# Side-chain replacements in a minibinder against NfuA

NfuA is an iron–sulfur cluster biogenesis protein, here from Candidatus Portiera aleyrodidarum. The modelled binding site lay along an exposed β-strand and extended over neighbouring strands, loops and a helix.

Target sequence: MNKSIKESNIIITKSAQNYLANLLYNHNIANGVRIFLNKKYAEPSIEFCYKLSDNDIKIKLSKLNVYLDKESLPFIKNAVVDFTMDRLGGKLTIKIPKTENNYDLENKVNFIIDNEINPSLASHGGFIRLIKINNEKNAILQFDGGCKGCVSVNLTLKKHVKRILLERIPELTEIIDLTDHTDNNKAYYK

Starting binder, 63 residues: NDWLFYREWYLIPFEDDDGRYVLVIEIFRDPDDPDLRRVRIIIYDENGDEVFVFEFKYRVPRQ

Predicted starting complex, target first:
């Protein structure tokens, strides 16, 4: 059987399937595994599937049931779920590779940040950096105050930065402030 | 490494007289500091409920 899942080209390696299947079988603690988007962090995640959702797509592999959260499919495209042995007994990983377009977008965003935005923000005691561009082409930024516990970039300035990037790089879908995704606590930086 | 996404999990089932549990250790890069790692430690019971959660950070040596 092809280990890819049709709608998202997700690969679950044989080592990962064997590991998860043995774990589930020996402990009888779940119906399978579920791959979903953790909305708190905007990141793909995996969990034991104790309950089925109406939005879940079921894929039966030879030893393992896999459930996909339908709304998460665009964010988990091309993911590889793997298992490798280590000194602790082994680890499960989810990896999503970058594409050529991702590198191109990162370069365009960083160029504008380094040459236009950060020089302008320095007069306000702030700077930003690009954390990543995700599969949906959202640019995730870290807005920083330049001192511990300070918030130096106000809302108007953040809106201006987002506007510049979206106007200059139409390939981008949205600009995400990483602080908004981590519970809106004050930014910390060393 | 040039990943859009990367996260590691350790899944360690265990049991006692009260039931069966899964210890989950999740390791990922701190979103604010590339030299920090976040570790999340979770214990799930047989119903899938979180009965213990603890999170901390550690610094990765630059070598």
């Amino acid at each position: 059987m092809n280990k890819s899942i049709k709608e998202s080209n997700i690969i679950i390696t044989k080592s990962a399937q064997n590991y998860l299947a043995n774990l589930l079988y020996n402990h009888n603690i779940a119906n399978g595994v579920r791959i979903f988007l953790n909305k708190k962090y905007a990141e793909p995640s995996i969990e034991f599937c104790y309950k089925l959702s109406d939005n879940d797509i079921k894929i039966k592999l030879s030893k393992l049931n896999v459930y996909l959260d339908k709304e998460s499919l665009p964010f988990i495209k091309n993911a590889v779920v793997d298992f490798t042995m280590d000194r602790l007994g082994g680890k499960l990983t989810i990896k999503i590779p970058k594409t050529e377009n991702n590198y191109d977008l990162e370069n365009k965003v960083n160029f504008i940040i380094d040459n236009e935005i950060n020089p302008s923000l320095a007069s306000h005691g702030g700077f930003i950096r690009l954390i990543k561009i995700n599969n949906e082409k959202n640019a995730i930024l870290q807005f920083d105050g330049g001192c511990k516990g300070c918030v130096s970039v106000n809302l108007t300035l953040k809106k201006h930065v987002k506007r510049i990037l979206l106007e200059r790089i139409p390939e981008l879908t949205e600009i995400i402030d990483l602080t908004d995704h981590t519970d809106n606590n004050k930014a910390y930086y060393k | 490494n040039d990943w859009l996404f990367y996260r590691e999990w350790y899944l360690i089932p265990f049991e006692d007289d009260d039931g069966r549990y899964v210890l989950v250790i999740e390791i990922f890069r701190d979103p604010d500091d590339p030299d920090l790692r976040r570790v999340r430690i979770i214990i799930y019971d047989e119903n899938g409920d979180e009965v213990f959660v603890f999170e901390f950070k550690y610094r990765v040596p630059r070598q």

All structures were predicted, and every binding outcome was computed from them rather than measured.

In the starting model, the binder's first strand paired with the target through backbone hydrogen bonds to target Leu92, Ile94 and Ile96. Each candidate was made from the best design so far and compared with it.

## Phe14His and Gly48Met

Binder Phe14, in the first strand, grazed target His27, while binder Gly48, in a loop, just reached target Tyr50. With both replaced, the binder was predicted to bind more loosely, and the candidate was dropped. No reliable complex emerged, so contacts could not explain the loss or assign it to either replacement.

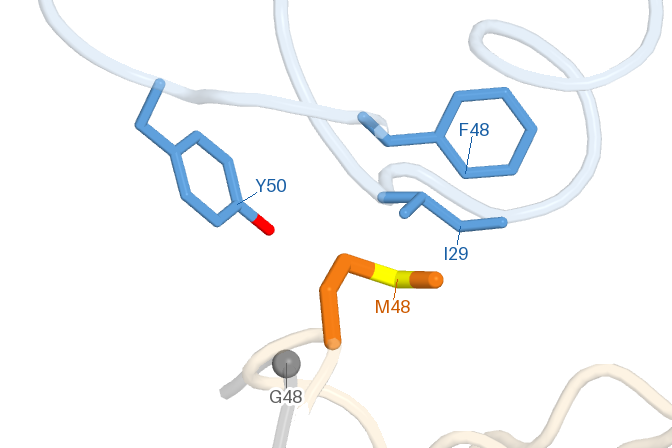
Gly48Met near target Ile29, Phe48 and Tyr50, with the old residue gray, the new side chain orange and target residues blue. These views use one predicted model apiece and draw its polar contacts as dashes; the text goes by what most predictions agree on, which may be fewer bonds.

## Trp3Phe and Leu4Glu

Binder Trp3, in the opening loop, rested against target Lys95, Ile96 and Pro97. Its first-strand neighbour Leu4 paired with the backbone of target Ile96 and touched target Lys98. With these replacements, binding was likely to be poorer, and neither was kept. The binder's placement became uncertain. A smaller ring or a new charge could each have disturbed nonpolar packing.

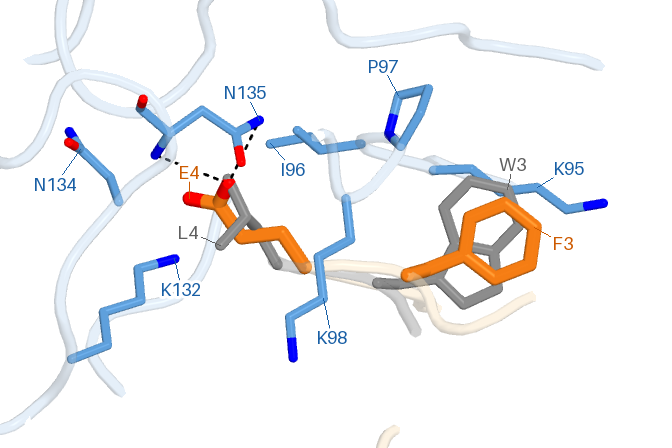
Trp3Phe and Leu4Glu beside target Lys95, Ile96, Pro97 and Lys98.

## Tyr6Phe and Arg7Lys

In the binder's first strand, Tyr6 lay against target Thr93 and Lys95, while Arg7 formed a salt bridge with target Glu43 and paired with target Ile94. Predicted binding after the replacements was about the same, so the starting design stayed. Binder Phe6 still touched target Lys95, and binder Lys7 kept both of arginine's interactions while hydrogen bonding to target Ser45. These conservative changes probably preserved the chemistry already present.

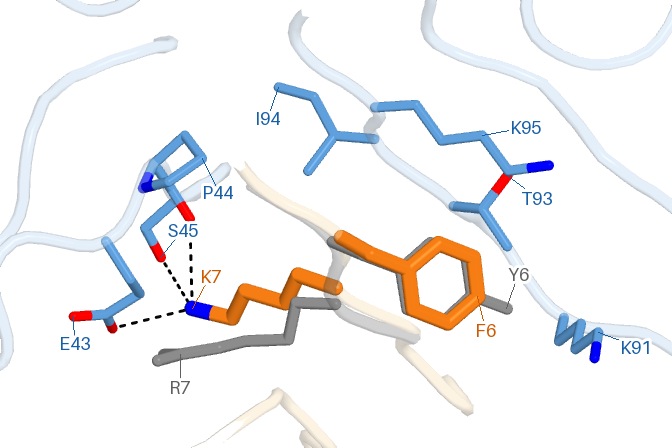
Tyr6Phe and Arg7Lys with target Glu43, Ser45, Thr93, Ile94 and Lys95.

## Trp3Phe

This candidate changed only binder Trp3, the loop residue covering target Lys95, Ile96 and Pro97. Predicted affinity decreased relative to the best design so far, and tryptophan was retained. Although no dependable pose was available, the result suggested that phenylalanine's smaller ring covered this patch less well than the broad indole.

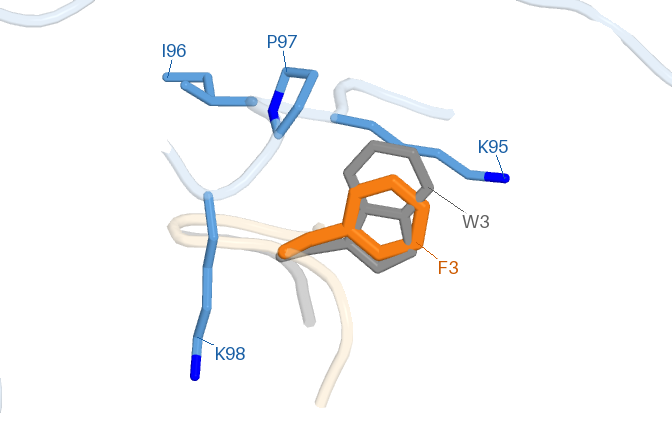
Trp3Phe beside target Lys95, Ile96 and Pro97.

## Trp9Ile

Binder Trp9, midway along the first strand, contacted target Ser45, Ile46, Leu92, Thr93 and Ile94. With isoleucine there, the binder was predicted to bind more tightly, and this became the best design so far.

Binder Ile9 kept the backbone pairing with target Leu92 and leaned on target Ile94. The pose shifted, bringing binder Leu11 against target Leu92. A compact, β-branched side chain favors strand geometry and may have let the strands settle together better, despite touching less of the target itself.

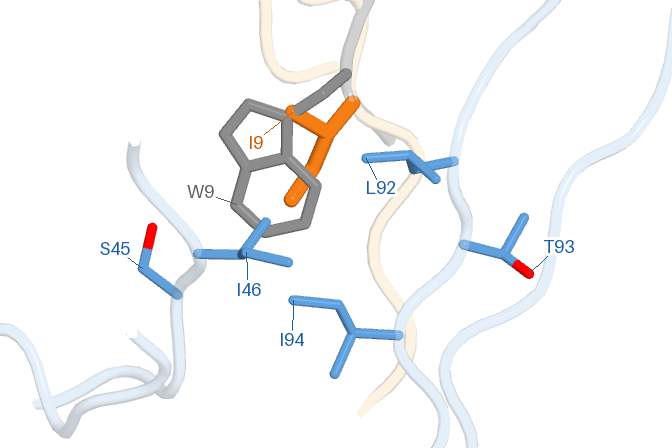
Trp9Ile among target Ser45, Ile46, Leu92 and Ile94.

## Arg7Val and Leu11Phe

Binder Arg7 held its salt bridge to target Glu43. Further along the strand, Leu11 touched target Phe48 and Leu92, and its backbone hydrogen bonded to target Tyr19. With both replaced, binding was expected to be better, and the pair was carried forward.

Binder Val7 gave up the salt bridge but packed against target Ile94, while binder Phe11 met target Leu23, Ile46 and Leu92. Improved hydrophobic packing plausibly outweighed the lost charge pair, though the two contributions could not be separated.

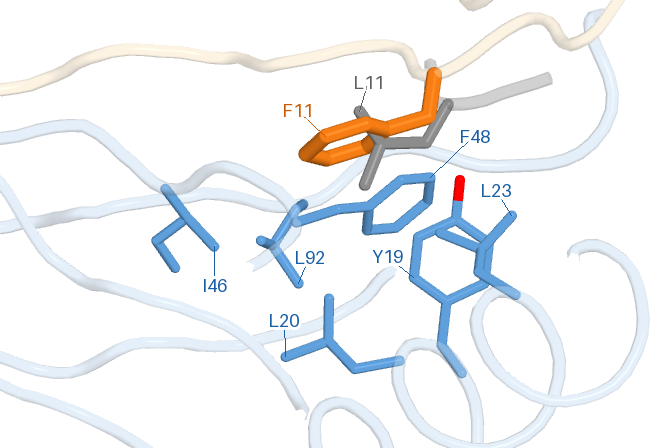
Leu11Phe among target Tyr19, Leu23, Ile46, Phe48 and Leu92.

## Arg38Val and Glu46Val

Binder Arg38, in the third strand, lay against target Tyr41 and formed a salt bridge with target Glu43. Binder Glu46, in a loop, only brushed target Tyr50. Computed binding after the replacements was weaker, and they were discarded. Binder Val38 still touched the tyrosine but lacked the salt bridge, and binder Val46 remained peripheral. The missing charge pair was the likelier cause, although it was not tested alone.

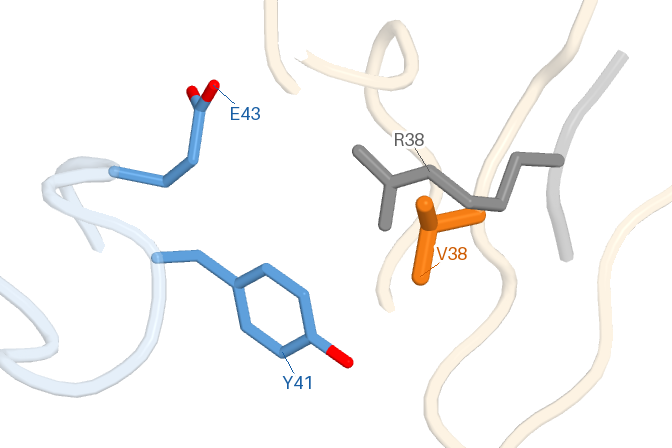
Arg38Val beside target Tyr41 and Glu43.

## Tyr6Arg and Tyr44Arg

Binder Tyr6 rested on target Thr93 and Lys95, while binder Tyr44, in the third strand, skimmed target Phe36 and Glu47. Predicted affinity decreased sharply following these replacements, and the candidate was set aside. The complex could not be modelled with confidence. Repulsion between binder Arg6 and target Lys95 was one possible cause, as was the loss of aromatic packing.

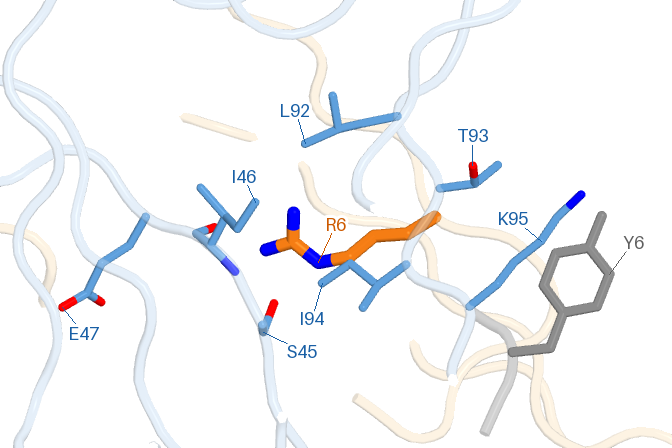
Tyr6Arg near target Thr93 and Lys95, with the variant laid onto the earlier design's pose.

## Asp2Asn

Binder Asp2, in the opening loop, shared a backbone hydrogen bond with target Lys98. The asparagine version was predicted to bind more loosely, so aspartate stayed. Binder Asn2 kept that bond and added one to target Tyr103, but binder Asn1 lost its bond to target Lys98, and binder Phe5 and Val7 stopped packing against target Ile94. A negative charge near the lysine may have helped position this end of the binder.

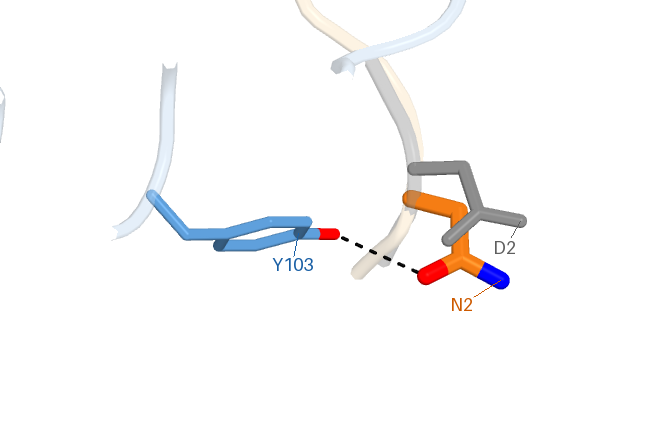
Asp2Asn near target Tyr103, with the old binder laid onto the new pose.

## Trp3Phe and Ile9Thr

Binder Trp3 covered target Lys95, Ile96 and Pro97, and binder Ile9 touched target Ile94. With the two replacements, binding was likely to be poorer, and neither was adopted. Binder Phe3 no longer reached the proline, while binder Thr9 kept its backbone pairing but touched target Ile46 instead. Since Trp3Phe had already been unfavorable alone, the effect of the more polar threonine remained unclear.

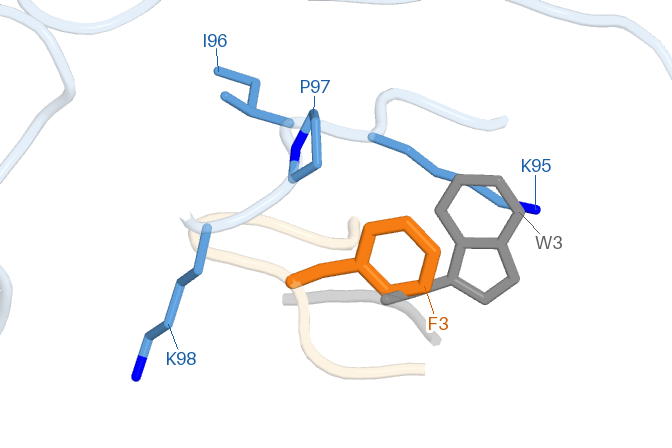
Trp3Phe with target Lys95, Ile96, Pro97 and Lys98.

## Val7Leu and Tyr44Arg

Binder Val7 sat against target Ile94, and binder Tyr44 made only glancing contact with target Phe36 and Glu47. Modelled binding after these replacements was stronger, making this the best design so far.

Binder Leu7 reached target Ser45 as well as Ile94, and binder Arg44 formed a salt bridge with target Glu47. The longer nonpolar side chain, the complementary charge or both could have helped. Arginine's acceptance here also pointed to Tyr6Arg as the likelier problem in the earlier pair.

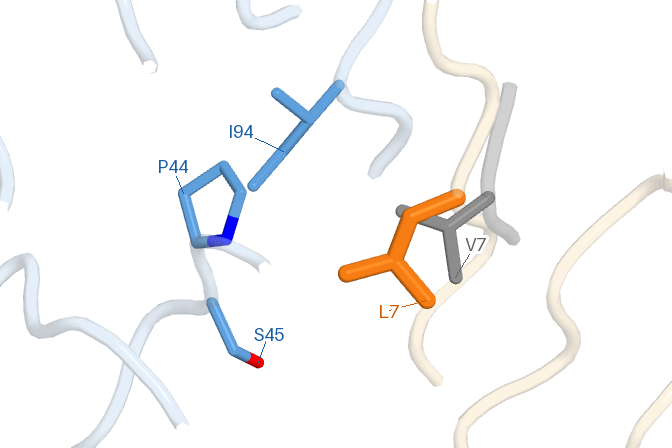
Val7Leu beside target Pro44, Ser45 and Ile94.

## Asn1Phe and Glu8Trp

The backbone of binder Asn1, at the chain's tip, hydrogen bonded to target Tyr103. Binder Glu8, in the first strand, formed a salt bridge with target Lys91. Against the best design so far, computed affinity fell steeply, and both replacements were dropped.

Binder Phe1 found no stable partner, and binder Trp8 touched the lysine without balancing its charge. The salt bridge from binder Arg38 to target Glu43 also disappeared. These lost polar interactions probably mattered, but neither replacement could be singled out.

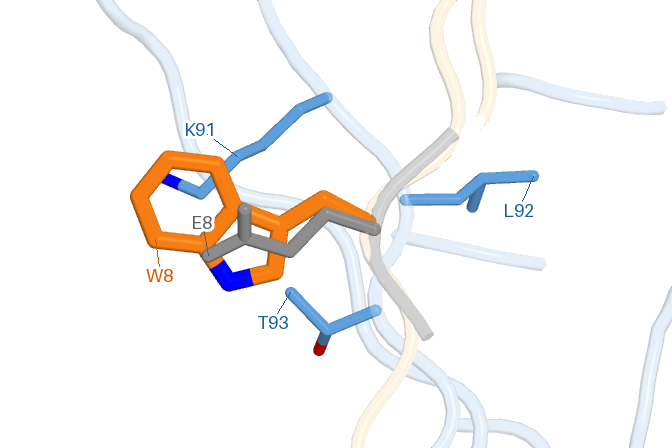
Glu8Trp near target Lys91, Leu92 and Thr93, with the old binder laid onto the new pose.

## Leu7Phe

Binder Leu7 packed against target Ser45 and Ile94 from the paired strand. With phenylalanine there, the binder was predicted to bind far more loosely, and leucine was retained. Binder Phe7 kept the same partners and backbone pairing, although binder Asn1 lost its bond to target Tyr103. The contacts did not explain so large a drop; the rigid ring may have fitted poorly.

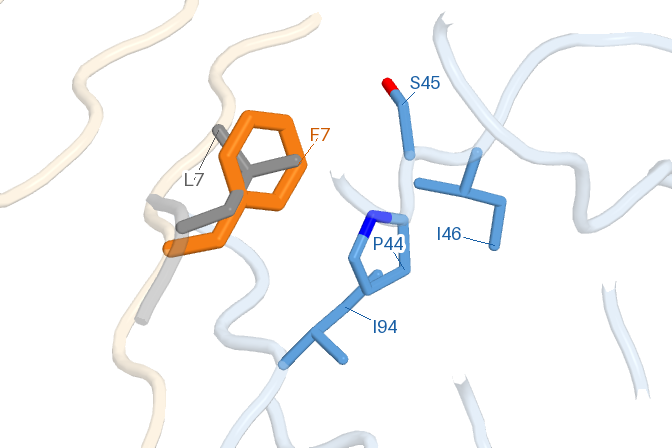
Leu7Phe near target Pro44, Ser45, Ile46 and Ile94, with the old binder laid onto the new pose.

## Leu4Tyr

Binder Leu4, at the start of the first strand, contacted target Ile96, Lys98 and Asn134. With tyrosine in its place, binding was expected to be comparable, and the best design so far stood. Binder Tyr4 preserved the backbone pairing and the packing against target Ile96 and Lys98, suggesting that this position had room for a ring but gained little from one.

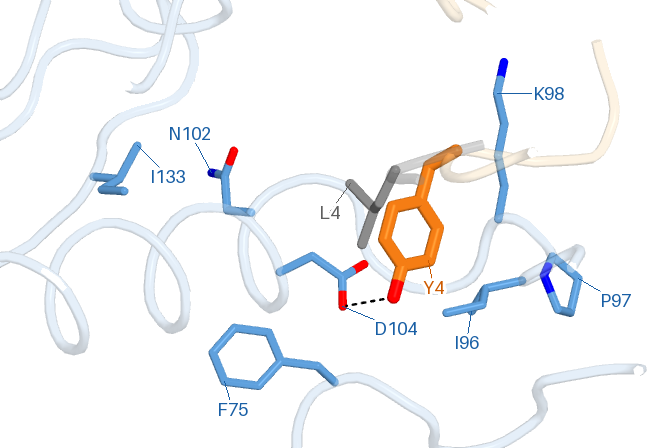
Leu4Tyr near target Ile96, Pro97, Lys98 and Ile133.

## Asp2Glu and Arg20Leu

Binder Asp2 paired with the backbone of target Lys98. Binder Arg20, in the second strand, lay against target His27 and hydrogen bonded to its backbone. Predicted binding after the replacements was essentially the same, and they were not carried forward. Binder Glu2 preserved both charge and backbone bond, while binder Leu20 only grazed target His27 and Asn28. The arginine's contacts seemed dispensable, unless the two changes offset each other.

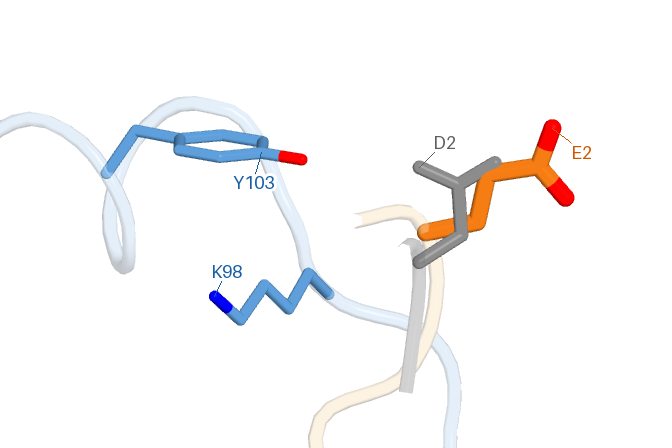
Asp2Glu beside target Lys98 and Tyr103.

## The resulting design

The best design overall came from the Val7Leu and Tyr44Arg candidate. It differed from the start by Arg7Leu, Trp9Ile, Leu11Phe and Tyr44Arg, and was predicted to bind far better, with a confidently modelled interface.

Final sequence: NDWLFYLEIYFIPFEDDDGRYVLVIEIFRDPDDPDLRRVRIIIRDENGDEVFVFEFKYRVPRQ

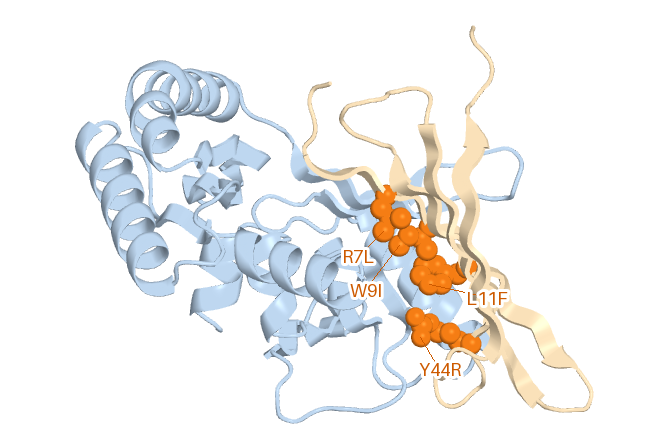
The whole final complex, with the target pale blue, the binder pale orange and side chains that differ from the start as orange spheres.

## What this target wants from a binder

The predictions favored a strand paired with target Leu92, Ile94 and Ile96 through binder positions 4, 5, 7 and 9. Along it, they favored medium-sized aliphatic side chains, leucine at 7 and isoleucine at 9, with phenylalanine at 11 facing target Leu23 and Phe48. Of these gains, only that from isoleucine was isolated. Tryptophan was preferred at binder position 3, over target Pro97, while position 4 accepted leucine or tyrosine and position 6 tyrosine or phenylalanine.

Around that core, the favored designs matched charges: binder Glu8 with target Lys91, binder Arg38 with target Glu43, and binder Arg44 with target Glu47, although each was varied only alongside another position. They also kept an acidic residue at binder position 2.

The predictions argued against phenylalanine at binder positions 3 and 7 and asparagine at 2. Less directly, they disfavored a positive charge at 6 and removal of the salt bridges at 8 and 38.